# Side-chain changes in a nanobody designed against an AlpA family protein

The starting design is a 122-residue nanobody (VHH) modelled against an AlpA family phage regulatory protein from Pseudomonadota. All structures and outcomes here are computational predictions, assessed at the binding interface, and none is a measurement.

Target sequence: MSDTKSSPRSDVWSQRTGYVRLADILAPAGPLPIGRSTWWQGVRDGRYPKPVKLGPRITAWRVADVLKLIEQGVS

Starting nanobody: EVQLQASGGGLVQAGGSLRLSCAASGSGFSILSMAWYRQSPGKERELVAKSSILGITYADSVKGRFTISNDAAKNTVDLQMNSLKPEDTAVYYCNARLIITPDSPLGAPDVWGQGTQVTVSS

A model of the two together, with the target as the first chain:
Amino acid sequence: MSDTKSSPRSDVWSQRTGYVRLADILAPAGPLPIGRSTWWQGVRDGRYPKPVKLGPRITAWRVADVLKLIEQGVS
Amino acid sequence: EVQLQASGGGLVQAGGSLRLSCAASGSGFSILSMAWYRQSPGKERELVAKSSILGITYADSVKGRFTISNDAAKNTVDLQMNSLKPEDTAVYYCNARLIITPDSPLGAPDVWGQGTQVTVSS
């Protein structure tokens, strides 16, 4: 087994400047085991990244901001 | 437009190994995640493994036996399935979810490939 730890996430996923919607951030479709209300409270409190409006009814988060949160840990 | 092509299924004896591959083709897209789902007769489709710009997730039933990996040069995601059990018998589906960009159309966030049969005999 030559590959005991790997995170080859950046090679296939070429853009880090795009946006994701909340459903892609939170469990079960995303990695964070946090409920929607807890997430929004964190956004209001400045603990979680603020969203970006991409259009009417389109609220998203910058991929880079979400990655930073995941790498540094939620607290 | 993006299209997914899955390959690598087949028949194998319990304890054996198979490697599934899923290739994304098309232009003008950026992929958030690629994932493998499976469905047995009479059951709902379930997530097996997901490789995302946000991280990797495995179903509990396959942890330690299955490994998802990416190849950026080919726009592919592979699922290495080791120590296969009869319970792993299912149709396996590849899925891609697209990243939203200011310039992209918002109408097609999910793409599904055709299923590939994996059969594990005892």

Residues are numbered sequentially along each chain, and mutations always refer to the nanobody. Its CDR1 lies against target Trp13, Gln15, Val20 and Asp24. CDR2 reaches target Pro31 and the helical residues Val63, Val66, Leu67 and Ile70, while CDR3 follows target Gly18 to Arg21 and forms a salt bridge with Asp24. Each variant is made from, and compared with, the current lead, which is initially this design.

## Ser33Val/Ser51Arg/Ile100Leu

Ser33 (CDR1) and Ser51 (CDR2) only graze target Trp13. Ile100 (CDR3) makes a backbone hydrogen bond with target Tyr19 and rests against target Arg21 and Leu54. The variant is predicted to bind more weakly than the current lead. It cannot be placed reliably on the target, so the contacts do not reveal which mutation is responsible.

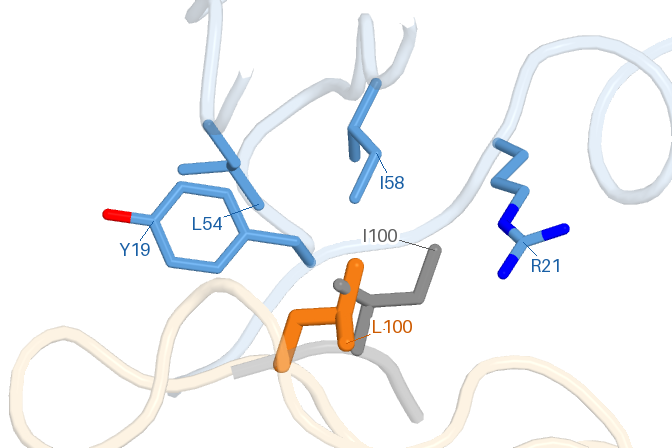
Ile100Leu beside target Tyr19, Arg21, Leu54 and Ile58, with the old side chain gray, the new one orange and target residues blue. Only one of the repeated predictions is pictured each time, with dashes for its possible hydrogen bonds; the text counts only contacts that most of the models share.

## Ser52Ile/Ile100Gln

Ser52 in CDR2 also brushes target Trp13, and Ile100 lies against target Arg21 and Leu54. With both replaced, the modelled complex seems more loosely bound. Its geometry is uncertain. A polar glutamine may suit the neighbourhood of target Leu54 poorly, although the added bulk at 52 could equally be the cause.

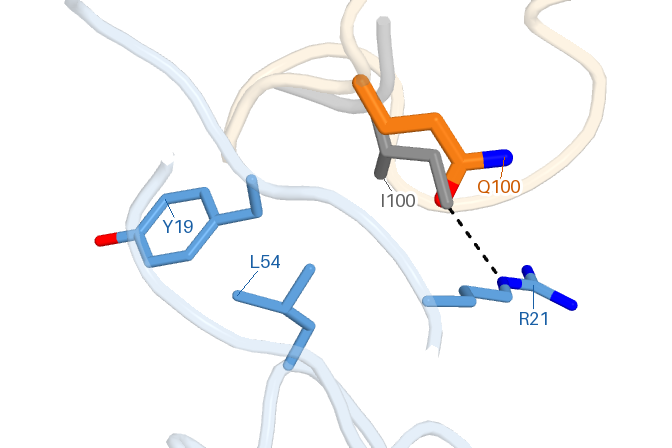
Ile100Gln with target Tyr19, Arg21 and Leu54.

## Gly26Gln/Thr57Ile

Neither Gly26 (CDR1) nor Thr57 (CDR2) has a persistent target contact. In the prediction, this variant performs better and becomes the current lead. Gln26 still makes no lasting contact, whereas Ile57 settles against target Gly30 and Pro31. Exchanging a hydroxyl for hydrocarbon plausibly suits this loop, although the two mutations are not separated here.

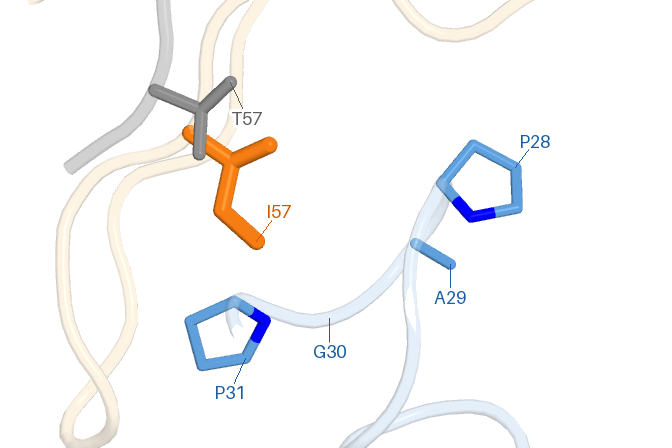
Thr57Ile with target Pro28, Ala29, Gly30 and Pro31.

## Ile57Thr

This reversion removes the isoleucine lying on target Gly30 and Pro31 but retains Gln26. It is predicted to lower affinity. Thr57 merely skims target Ala29. Because only one position changes, the comparison supports a contribution from Ile57 itself, probably through nonpolar contact with the loop.

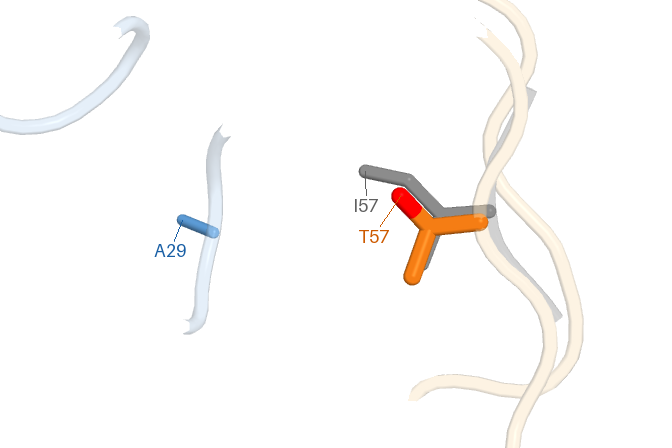
Ile57Thr near target Ala29, with the old binder superimposed on the new pose.

## Leu54Val

Nanobody Leu54 in CDR2 sits among target Val20, Pro31, Val66, Leu67 and Ile70. The computed verdict on valine is much worse, and no dependable binding mode emerges. Valine is still hydrophobic, but it is shorter and branches next to the backbone, so it probably cannot fill this pocket.

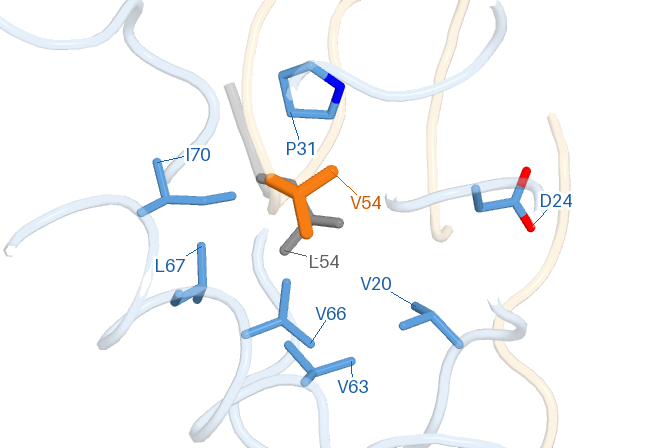
Leu54Val among target Val20, Pro31, Val66, Leu67 and Ile70.

## Gln26Gly/Leu32Tyr/Ile100Pro

Gln26 has no stable partner, Leu32 (CDR1) contacts target Val20 and Asp24, and Ile100 bonds to the backbone of target Tyr19. The triple variant is expected to bind more weakly than the current lead. Its placement is unresolved. Proline lacks an amide hydrogen and could disrupt the backbone pairing, but the other mutations may also contribute.

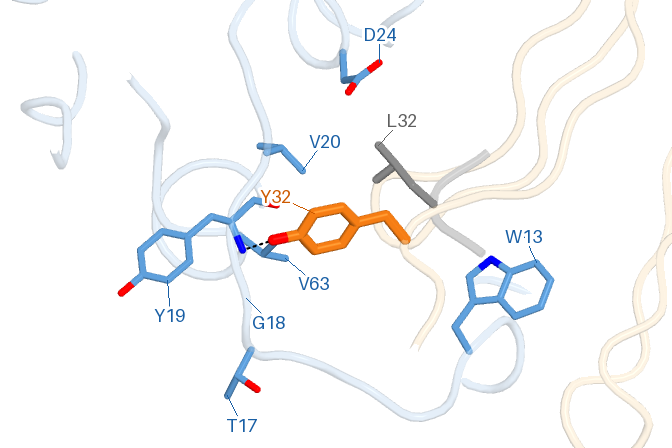
Leu32Tyr with nearby target residues, including Trp13, Val20, Asp24 and Val63.

## Ser33Leu/Arg97Asn/Pro105Gly

Ser33 lightly touches target Trp13, and Pro105 (CDR3) has no regular contact. Arg97 (CDR3) forms the salt bridge with target Asp24, but also lies near the like charge of target Arg21. The predicted complex seems far more loosely bound, with no well-defined arrangement. Crowding at 33, a shorter reach at 97 and a more flexible CDR3 are all possible causes.

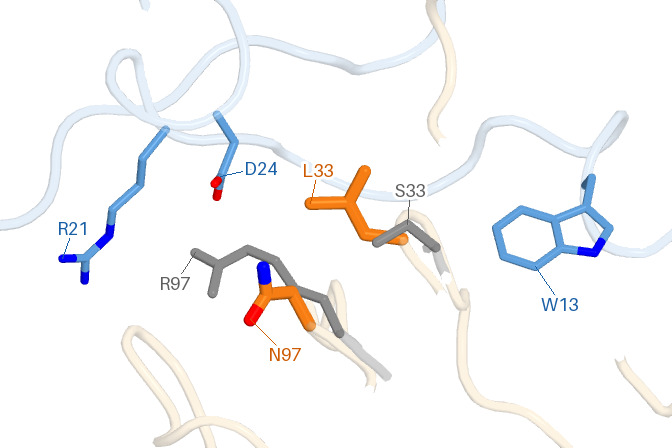
Arg97Asn and Ser33Leu with target Trp13, Arg21 and Asp24.

## Leu106Val

In the current lead, Leu106 of CDR3 only grazes target Ile58. The valine variant is predicted to perform on par with it and is not carried forward. Val106 makes the same marginal contact, suggesting that side-chain length matters little at this edge of the interface.

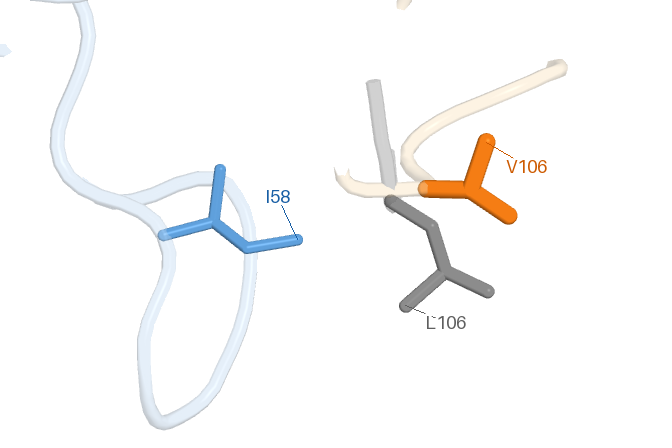
Leu106Val beside target Ile58.

## Ser51Arg

Ser51, which has only a glancing contact with target Trp13, is now mutated alone. The change is predicted to enhance affinity, and the variant becomes the current lead. Arg51 lies against Trp13, where its long chain and flat, charged tip should suit the indole ring. Nanobody Ile53 and Val77 also gain contact with Trp13, and nanobody Leu54 reaches target Ile25. The earlier triple variant containing Arg51 was therefore a poor guide to this mutation alone.

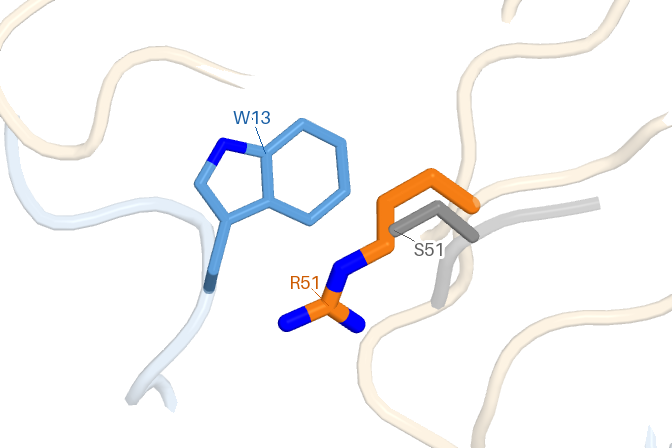
Ser51Arg beside target Trp13.

## Ser30Gly

Ser30 in CDR1 forms a hydrogen bond with target Gln15. With glycine, the model indicates no real difference, and the current lead stands. Gly30 remains only faintly in touch with Gln15. The lost bond apparently contributes little, perhaps because water can replace it.

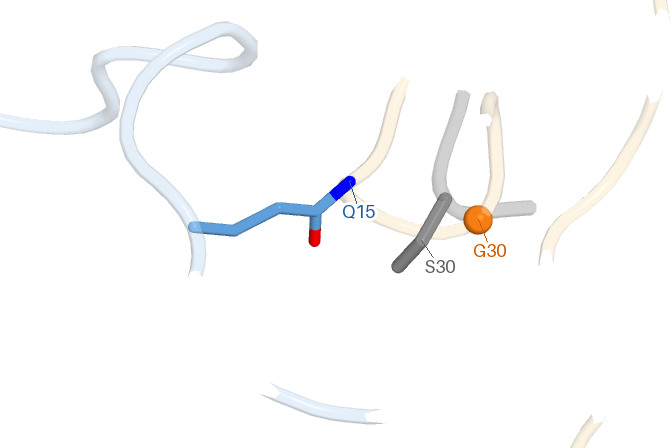
Ser30Gly beside target Gln15.

## Ser30Gly/Leu32Phe/Arg97Gln

The same mutation of Ser30, the partner of target Gln15, is combined with changes to Leu32, which contacts target Val20 and Asp24, and Arg97, which pairs with Asp24. This variant is predicted to bind more strongly, and all three mutations enter the current lead.

Gly30 has no lasting contact, Phe32 keeps both of leucine's partners, and Gln97 hydrogen-bonds to Asp24, whose salt bridge passes to nanobody Lys50. Nanobody Ile57 gains target Ala29, while Ile53 moves from target Trp13 and Val63 to Leu67. The ring may cover Val20 more fully, and a neutral residue at 97 may ease repulsion from target Arg21, but neither effect is isolated.

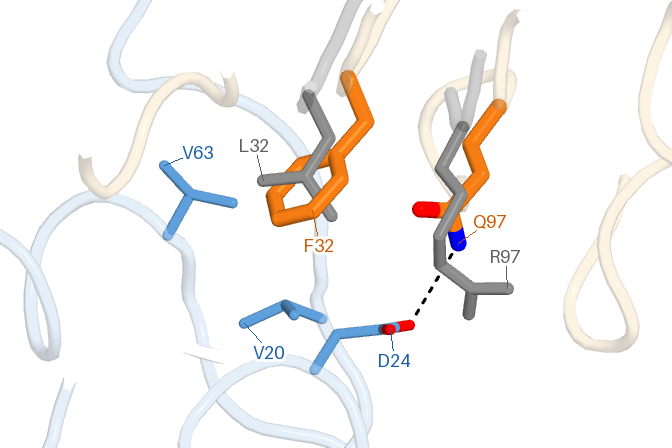
Leu32Phe and Arg97Gln with target Val20, Asp24 and Val63.

## Phe32Val/Gln97Arg/Ile100Pro

Phe32 contacts target Val20 and Asp24, Gln97 bonds to Asp24, and Ile100 pairs with the backbone of target Tyr19. After these mutations, the modelled complex seems much more loosely bound. Val32 keeps the same partners and Arg97 recovers its salt bridge. Pro100 touches target Arg21 and Leu54 but loses the Tyr19 hydrogen bond. That loss is a plausible cause, though the smaller side chain at 32 and the restored charge may add to it.

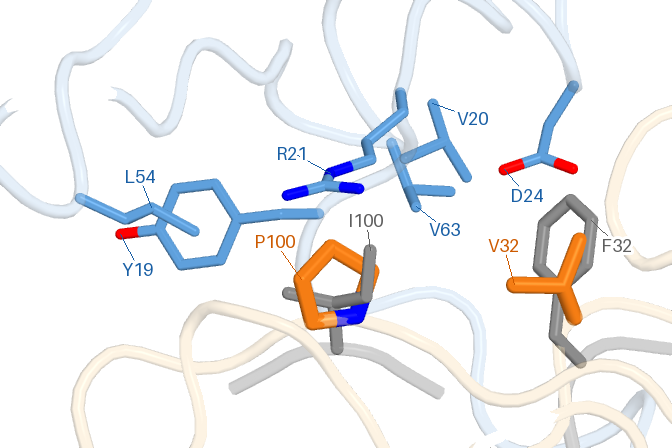
Ile100Pro and Phe32Val with target Tyr19, Val20, Arg21, Asp24, Leu54 and Val63.

## Leu54Phe/Ile100Leu

Nanobody Leu54 occupies the hydrophobic pocket, which now includes target Ile25, and Ile100 lies along target Tyr19 and Arg21. The predicted performance is far worse than that of the current lead. Phe54 keeps its other pocket contacts but loses Ile25, while Leu100 preserves the backbone bond and adds target Leu54. Nanobody Ile57 loses target Ala29, and Pro105 loses target Ile58. The ring may fit the pocket poorly, but these modest shifts do not fully explain so large a drop, and Leu100 may share responsibility.

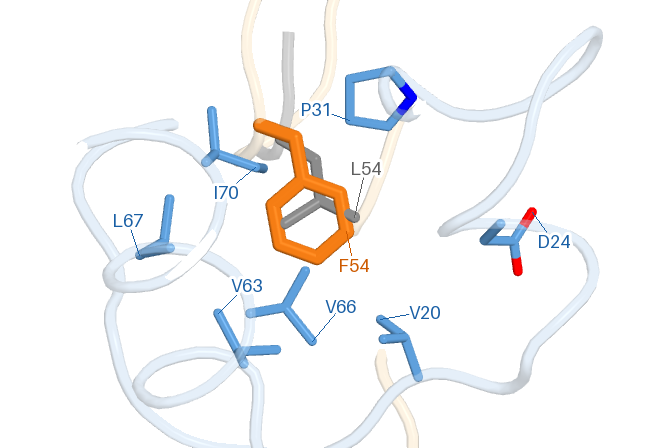
Leu54Phe among target Val20, Pro31, Val66, Leu67 and Ile70.

## Leu54Val/Pro105Leu

The pocket leucine is changed together with Pro105, which in this lead contacts target Leu54 and Ile58 and makes a backbone hydrogen bond to target Arg21. The pair is predicted to lower affinity sharply, and no reliable pose is found. Leu54Val had a similar effect alone, so it could account for the result, leaving the role of Pro105 uncertain.

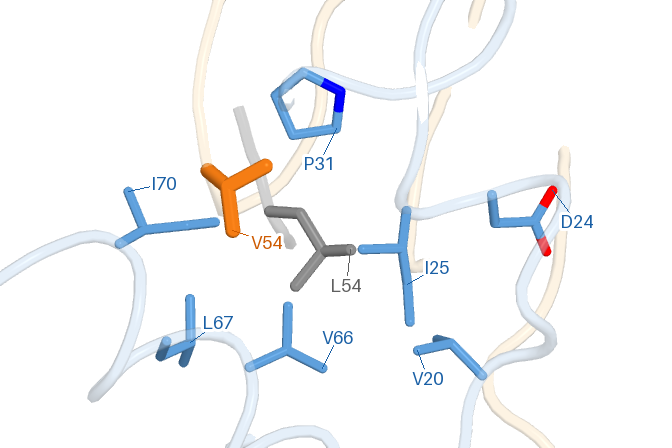
Leu54Val among target Val20, Ile25, Pro31, Val66, Leu67 and Ile70.

## Ile53Gly

Ile53 in CDR2 rests against target Gln15 and Leu67. The computed assessment of glycine is worse. Gly53 only skirts target Trp13, Val63 and Leu67, while nanobody Phe32 loses target Asp24 and Pro105 loses target Ile58. The isoleucine probably both covers nonpolar surface and steadies the neighbouring loops.

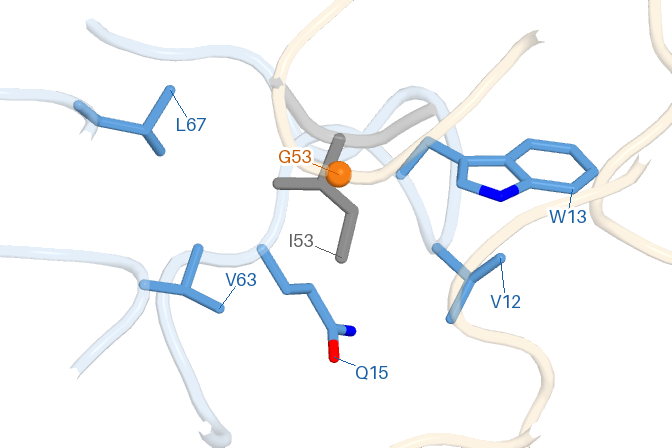
Ile53Gly with target Val12, Trp13, Gln15, Val63 and Leu67.

## Phe32Val/Ile57Lys

Phe32 lies on target Val20 and Asp24, and Ile57 covers target Ala29, Gly30 and Pro31. This variant is predicted to bind far more weakly than the current lead, and its position on the target is uncertain. Less bulk at 32 and a charge against an uncharged loop at 57 could each be costly.

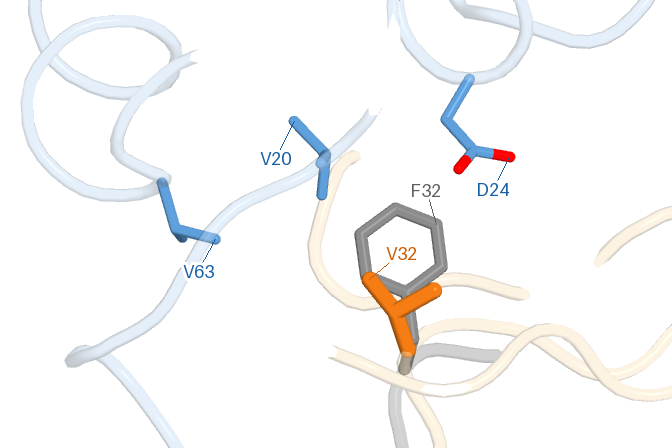
Phe32Val with target Val20, Asp24 and Val63.

## The resulting design and what the target favors

The best design overall carries Gly26Gln/Ser30Gly/Leu32Phe/Ser51Arg/Thr57Ile/Arg97Gln. It is predicted to bind far better than the starting nanobody, with moderate confidence in the modelled interface.

Final nanobody: EVQLQASGGGLVQAGGSLRLSCAASQSGFGIFSMAWYRQSPGKERELVAKRSILGIIYADSVKGRFTISNDAAKNTVDLQMNSLKPEDTAVYYCNAQLIITPDSPLGAPDVWGQGTQVTVSS

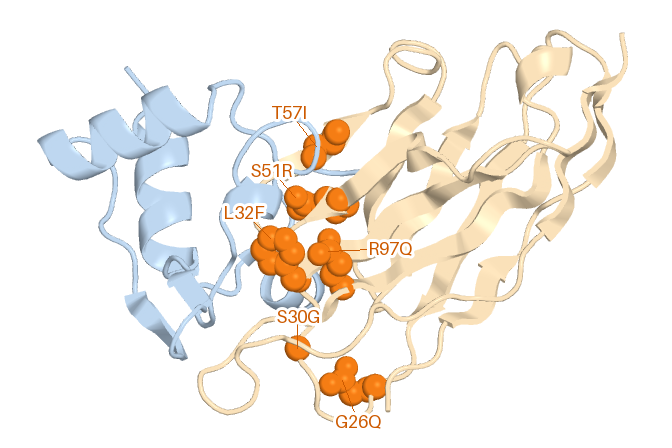
The final complex, with the target pale blue, the nanobody pale orange and the side chains that differ from the start as orange spheres.

The predictions favor a hydrophobic CDR2 built around leucine at nanobody position 54, in the pocket formed by target Val20, Ile25, Pro31, Val66, Leu67 and Ile70. Single mutations also support isoleucine at 53 beside target Leu67, isoleucine at 57 on the target's Ala29 to Pro31 loop, and arginine at 51 against target Trp13.

Around target Val20 and Asp24, the favored combination is Phe32 and a neutral, hydrogen-bonding Gln97, with Lys50 supplying the salt bridge, although this evidence comes from grouped mutations. In CDR3, the predictions favor keeping Ile100 and its backbone bond to target Tyr19, since every variant replacing it fares worse, albeit always with other changes. Positions 30 and 106 tolerate the smaller residues tried.

The clearest changes to avoid are valine at 54, glycine at 53 and threonine at 57. On less direct evidence, the predictions also disfavor phenylalanine at 54, valine at 32, lysine at 57 and proline at 100.